# Mutations in a nanobody designed against a RelE/ParE family toxin

The target is a RelE/ParE family toxin from a type II toxin-antitoxin system of an unclassified Mesorhizobium; the sequence may cover only one domain. The site combines a helical surface with an adjoining strand. The binder is a 126-residue nanobody, numbered sequentially rather than by an antibody scheme. All structures and outcomes here are computed, with nothing measured in a laboratory.

Target sequence: MEHEVVFHPQAKVELEELYEHISERASPAIAWSFVAGIRDHCRSLSTFPARGTERTEIKPGLRIVGYRRTVSIAFAVENERVLILGIFYGGRNITPELFEERR

Starting binder: QVQLVESGGGLVQAGGSLRLSCAASGRTSTLEAMGWFRQAQGKEREFVATIWWKSGSTYYTNSVKGRFTISRDDATNTVYLQMNSLKPEDTAIYYCAARDIFIVRTSLEPDSYDYWGQGTQVTVSS

In the starting model, the binder's CDR1 loop meets target Y19, E20 and W32, and CDR2 also touches W32. CDR3 runs from the helical residues L15, E16, Y19 and V35, past R39 and R43, to the strand residues E4, V5 and F7. Every mutation is in the binder, and each mutant is built on and compared with the running best, initially the starting binder.

1. The mutant T30N/F102I is predicted to be strongly affinity-lowering. In the running best, T30 in CDR1 rests against target Y19, and F102 in CDR3 lies among target L15, E16, Y19 and V35. The mutant cannot be placed reliably, so its contacts are unknown. Isoleucine may cover this patch less well than a broad aromatic ring, but the two mutations are not separated. Neither is kept.

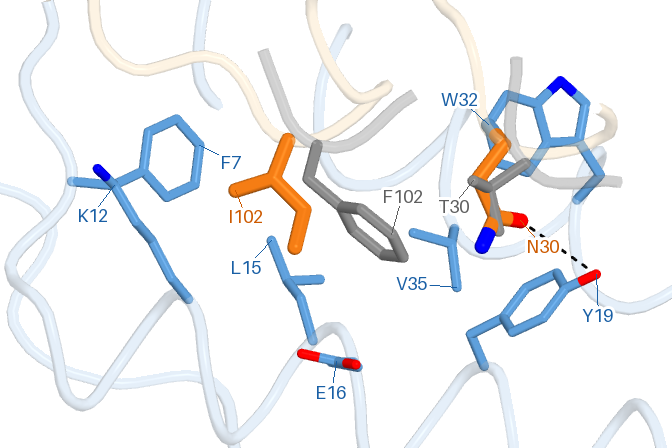
T30N and F102I near target L15, E16, Y19 and V35, with old side chains in gray, new ones in orange and target residues in blue. Dashes in these pictures mark polar contacts in a single prediction; a bond that most other predictions lack is treated as absent in the text.

2. Swap in R27K and F102L, and the binder ends up much weaker in the prediction. R27 in CDR1 forms a salt bridge with target E20, which lysine could in principle retain, while leucine keeps position 102 hydrophobic but removes its ring. Again no dependable complex emerges, and both are dropped. Loss of F102 is common to both mutants so far, making it the likelier cause.

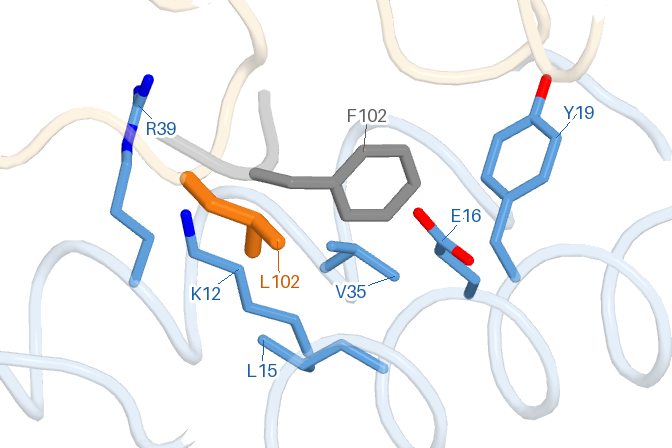
F102L beside target L15, E16, Y19 and V35.

3. With D100W, predicted binding to the target gets far worse. D100 in CDR3 only grazes target R39, so lost contacts explain little, and the mutant has no trustworthy placement. The bulky indole may crowd the interface or distort the loop. D100 stays.

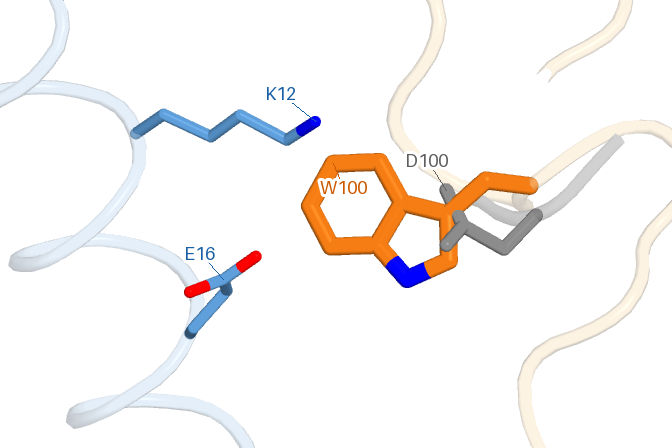
D100W laid onto the earlier design's pose, with target K12 and E16.

4. What V104L does to predicted binding, relative to the running best, is improve it. V104 in CDR3 sits against target V5 and F7 and makes a backbone hydrogen bond to R43. Leucine retains these and also reaches target V6 and R39. The extra carbon plausibly fills the space between strand and helix more fully. This mutant becomes the running best.

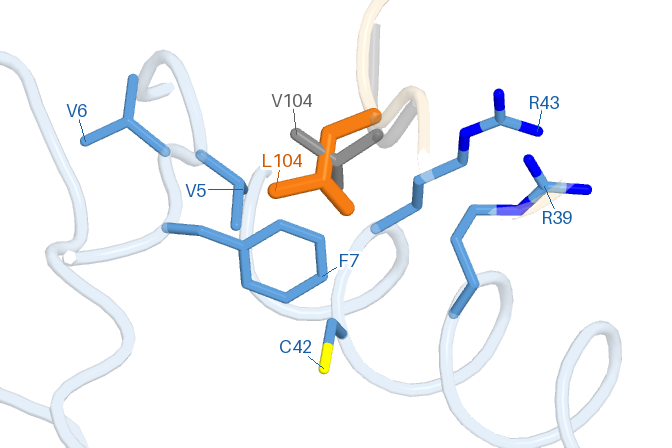
V104L among target V5, V6, F7, R39 and R43.

5. Together, K54G, I101L and I103S sharply reduce predicted binding. Glycine at 54 in CDR2 gives up most of the lysine's contact with target W32. In CDR3, L101 stays by target V35 and R39 but leaves Y19 and W32, and S103 lacks the backbone hydrogen bonds that I103 makes to R39 and R43. CDR1 also loses its salt bridge to target E20 and its hydrogen bond to Y19, although binder F102 gains contact with F7 and K12. The changes are too widespread to assign to one mutation, and none is kept.

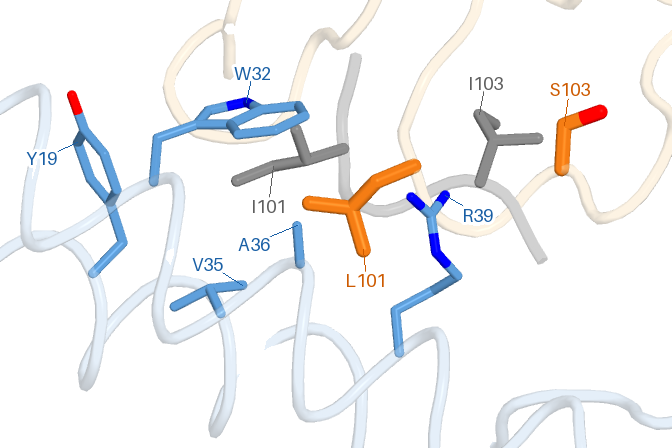
I101L and I103S with target Y19, W32, V35 and R39.

6. The mutant W52F/L104V is predicted to be affinity-preserving. Neither tryptophan nor phenylalanine at 52 in CDR2 touches the target consistently. Valine at 104 loses the side-chain contact with target R39 but holds V5, V6 and F7, and binder F102 picks up target K12. Reverting 104 might be expected to erase the gain of mutant 4; either W52F compensates or the preference for leucine is modest. The running best retains W52 and L104.

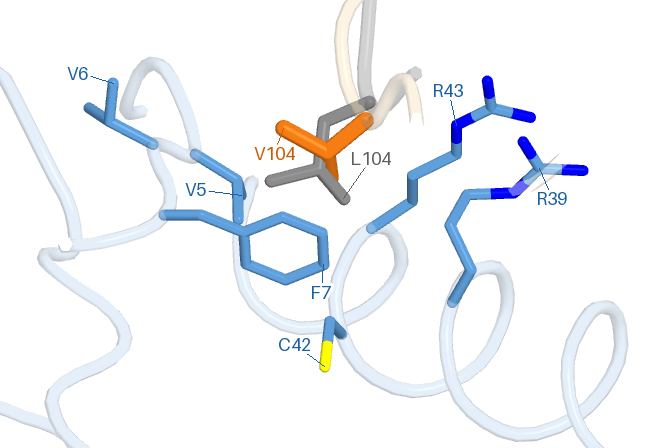
L104V among target V5, V6, F7, R39 and R43.

7. Introducing K54R and T106R leaves a far weaker binder in the model. Arginine at 54 lies against target W32, as lysine does. T106 in CDR3 rests on target R43, whereas R106 brings a positive charge near it without that packing. Elsewhere, binder S29 and L31 lose their hydrogen bonds to target Y19 and W32, and R27 gains a salt bridge to E16. The interface appears to shift, but neither mutation can be singled out, and the pair is set aside.

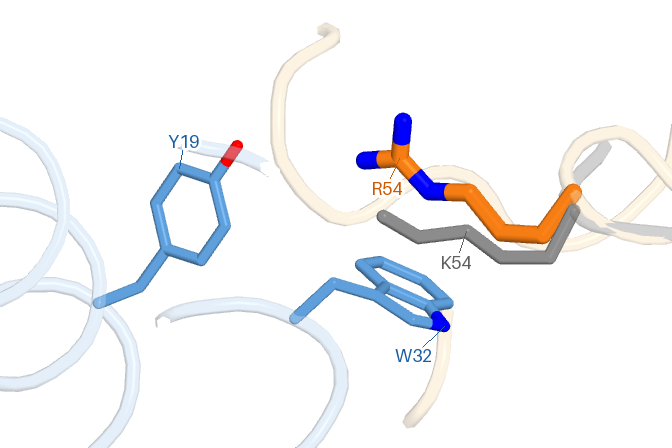
K54R with target Y19 and W32, the old binder laid onto the new pose.

8. When T30I, K54R and I101V are combined, predicted binding gets better. I30 keeps the contact with target Y19 and adds a backbone hydrogen bond to W32, against which R54 also lies. The shorter V101 trades target Y19 for A36 while holding W32, V35 and the backbone bond to R39. A compact side chain may let CDR3 settle against the helix, although the gain belongs to the set. All three enter the running best, so R54 is not harmful in every context.

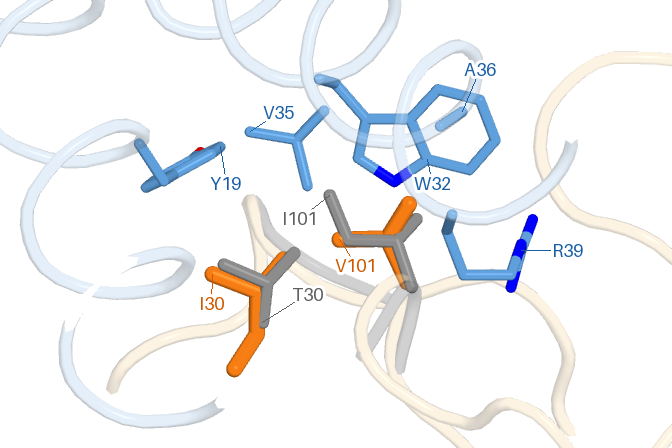
T30I and I101V with target Y19, W32, V35, A36 and R39.

9. The effect of D100T on predicted binding is essentially nil. Threonine, like aspartate, only brushes target R39. The negative charge thus seems dispensable, which suggests that size was the difficulty with tryptophan. The running best keeps D100.

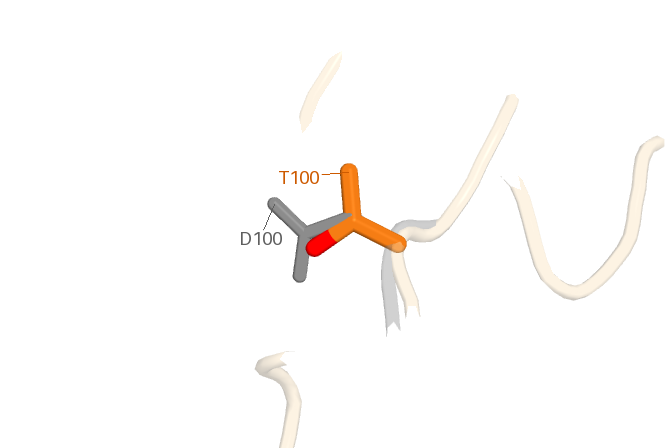
D100T, with no target residue close enough to be drawn.

10. What I103Q and L104I do, in combination, is boost predicted binding. Q103 makes the same backbone hydrogen bonds to target R39 and R43 as isoleucine. I104 gives up target V6, retains V5, F7 and R39, and now lies against R43 as well as bonding to it. Its branched side chain may fit the arginines' aliphatic stems better, and glutamine may suit the polar surroundings, but neither is tested alone. Both are carried into the running best.

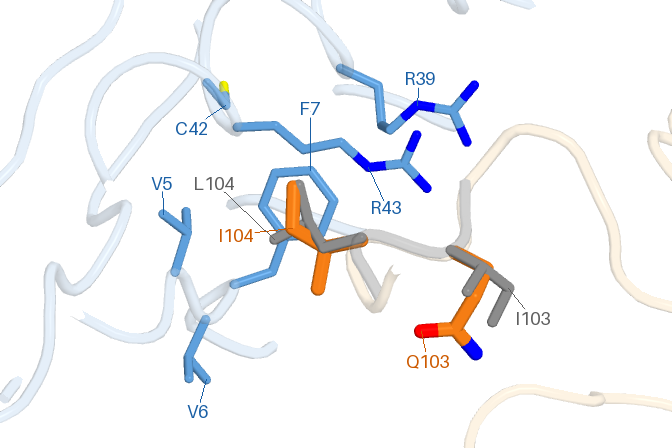
I103Q and L104I with target V5, F7, R39 and R43.

11. The mutant S29D is classed as affinity-preserving by the prediction. S29 in CDR1 hydrogen-bonds to target Y19; aspartate does likewise and adds a backbone bond to the same residue. The addition brings no evident benefit, perhaps because water competes for such bonds at the rim of an interface. S29 remains.

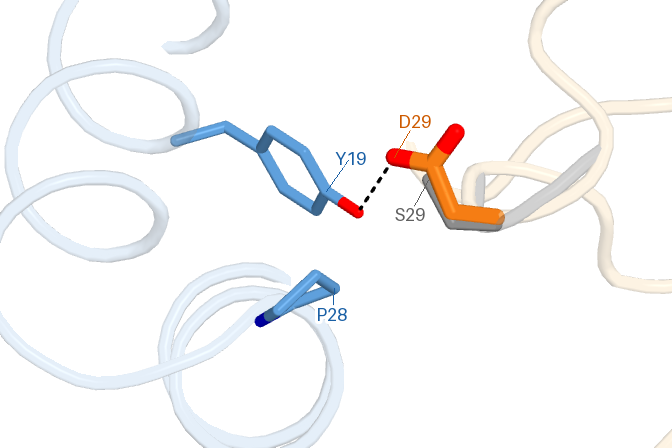
S29D beside target Y19 and P28.

12. Swap in I30T and L31T, and the modelled binder performs much like the running best. Position 30 still touches target Y19, and both CDR1 positions keep their backbone hydrogen bonds to W32. Bonds made through the main chain can survive a change of side chain, and isoleucine at 30 appears unnecessary in this background. Neither mutation is adopted.

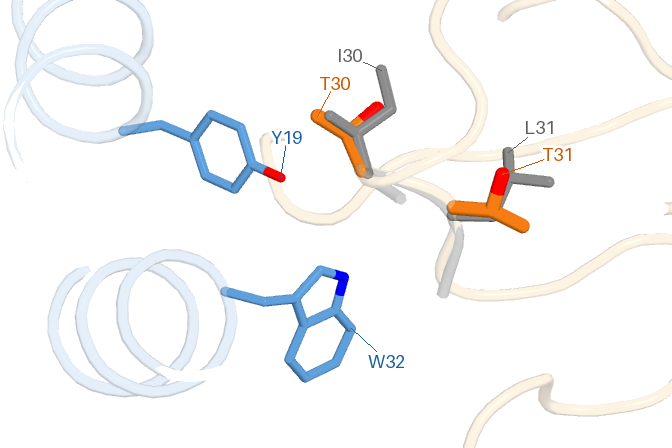
I30T and L31T with target Y19 and W32.

13. With S29T and R54Q, predicted binding stays about where it was. T29 preserves the hydrogen bond to target Y19 and adds contact with P28, while binder I30 loses its backbone bond to W32. Glutamine lies against target W32 as arginine does, suggesting that a long, flexible side chain serves at 54 without a positive charge. The running best is unchanged.

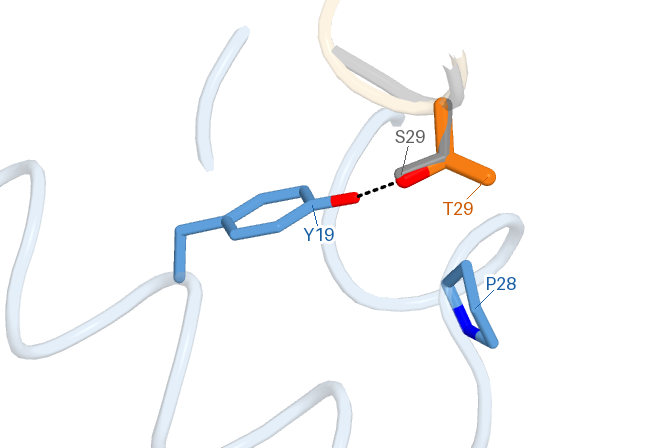
S29T beside target Y19 and P28.

14. Relative to the running best, R27Y with S29T does essentially nothing to predicted binding. Tyrosine at 27 exchanges the salt bridge with target E20 for contact with Y19. T29 bonds to target Y19, now through its backbone too, and touches P28, while binder I30 again loses its bond to W32. The salt bridge appears replaceable, at least with these new contacts. Neither mutation is retained.

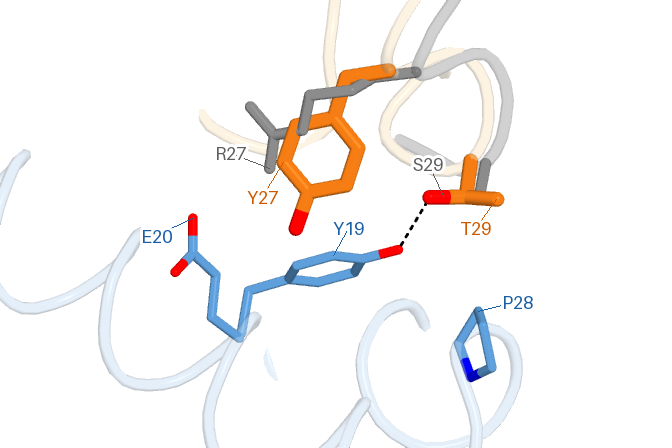
R27Y and S29T with target Y19, E20 and P28.

15. T106R alone leaves predicted binding about as it was. Arginine rests against target R43, as threonine does, despite bringing two positive charges together. Arginine side chains can stack, which may offset the repulsion. Both mutations of mutant 7 are thus tolerated in other backgrounds, and its large loss has no simple explanation. T106 stays.

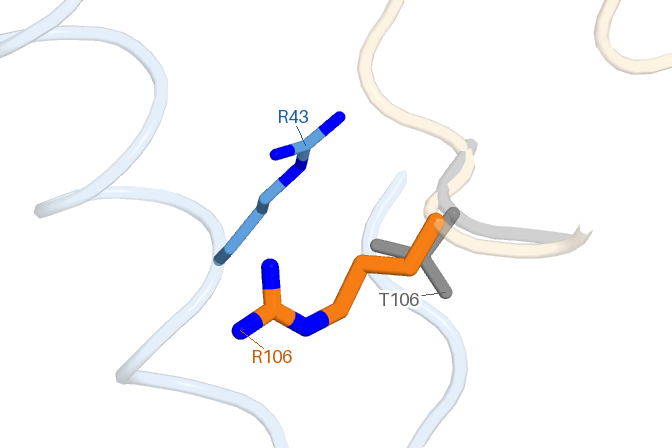
T106R beside target R43.

16. The mutant S29N/R54Y is predicted to be affinity-lowering. N29 bonds to target Y19 only through its backbone and touches P28, while Y54 extends from target W32 to A29. Binder I30 and L31 lose their backbone bonds to W32, and Q103 loses its bond to R43. The rigid ring may displace the neighboring loops, or asparagine may hold Y19 less well than the other residues tried at 29. Both are discarded.

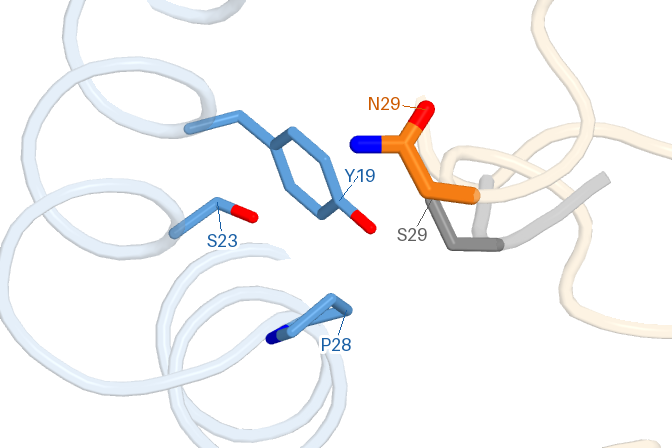
S29N near target Y19, S23 and P28.

17. Put in D100E, V101L and R105Y, and the binder is predicted to end up much weaker. Unlike aspartate, E100 reaches a salt bridge with target K12, but it also approaches the negative E16. L101 adds target Y19 to the valine's contacts. At 105 in CDR3, tyrosine replaces the salt bridge to target E4 with a hydrogen bond and packing, and the backbone bond to R43 disappears. Binder I30 and L31 also lose their bonds to W32. Leucine at 101 has now appeared in two much weaker mutants, though never alone. None of the three is kept.

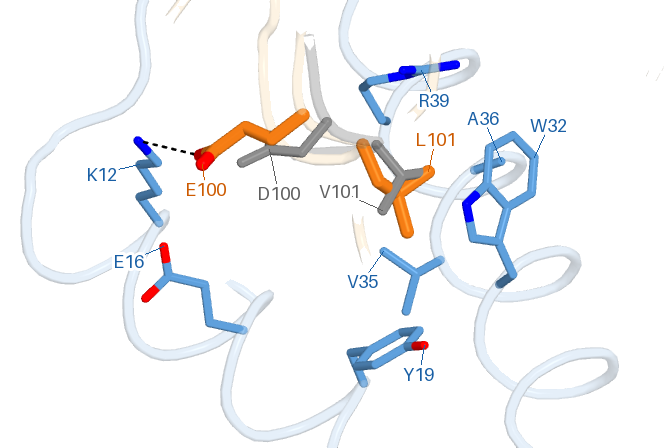
D100E and V101L with target K12, E16, Y19, W32 and V35.

18. For F102K, predicted binding gets far worse. The ring that lies among target L15, E16, Y19 and V35 gives way to a flexible, charged chain, and no reliable complex is obtained. This single mutation isolates the position. Together with mutants 1 and 2, it suggests that the patch needs a broad aromatic surface. F102 stays.

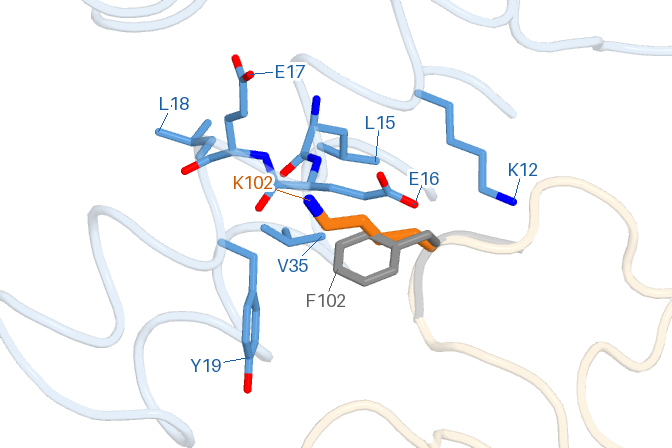
F102K laid onto the earlier design's pose, with target L15, E16, Y19 and V35.

19. What I104K does to predicted binding is reduce it greatly. I104 nestles among target V5, F7, R39 and R43, whereas lysine finds no lasting contact and the binder adopts a different pose. A positive charge is probably ill suited to a hydrophobic hollow bordered by arginines, where valine, leucine and isoleucine are all accommodated. I104 stays.

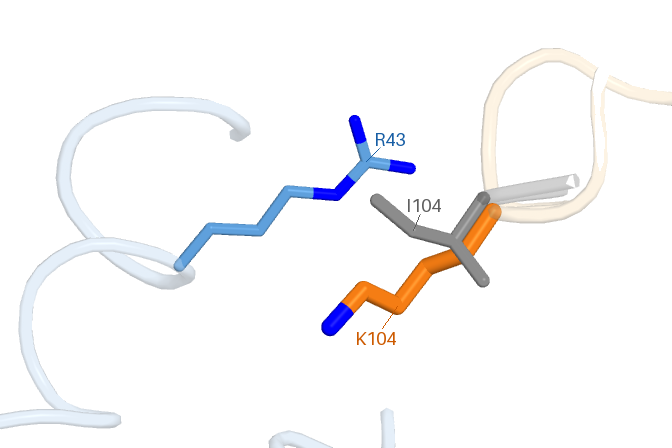
I104K with target R43, the old binder laid onto the new pose.

The best design overall is mutant 10, which differs from the start by T30I, K54R, I101V, I103Q and V104I. It is predicted to bind far better than the starting binder, and its interface is modelled with confidence.

Final binder: QVQLVESGGGLVQAGGSLRLSCAASGRTSILEAMGWFRQAQGKEREFVATIWWRSGSTYYTNSVKGRFTISRDDATNTVYLQMNSLKPEDTAIYYCAARDVFQIRTSLEPDSYDYWGQGTQVTVSS

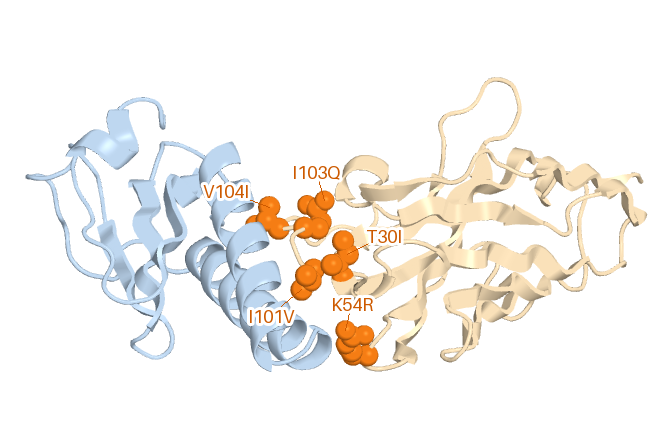
The whole final complex, with the target in pale blue, the binder in pale orange and side chains that differ from the start as orange spheres.

The predictions favor a binder anchored by two hydrophobic CDR3 residues: phenylalanine at 102 against target L15, E16, Y19 and V35, and a branched aliphatic residue at 104, preferably isoleucine or leucine, against V5 and F7. Around them, the backbone at 101 and 103 to 105 hydrogen-bonds to target R39 and R43. The best design also has V101, Q103 and an R105 salt bridge to target E4, although their individual contributions are untested.

Binder positions 27, 29 to 31 and 106 are more permissive. The predictions favor a small hydrogen-bonding residue at 29 for target Y19 and a long, flexible one at 54 for W32. They disfavor lysine at either anchor, loss of the ring at 102 and tryptophan at 100. Leucine at 101 and combinations that pull CDR1 off target Y19 or W32 also warrant caution.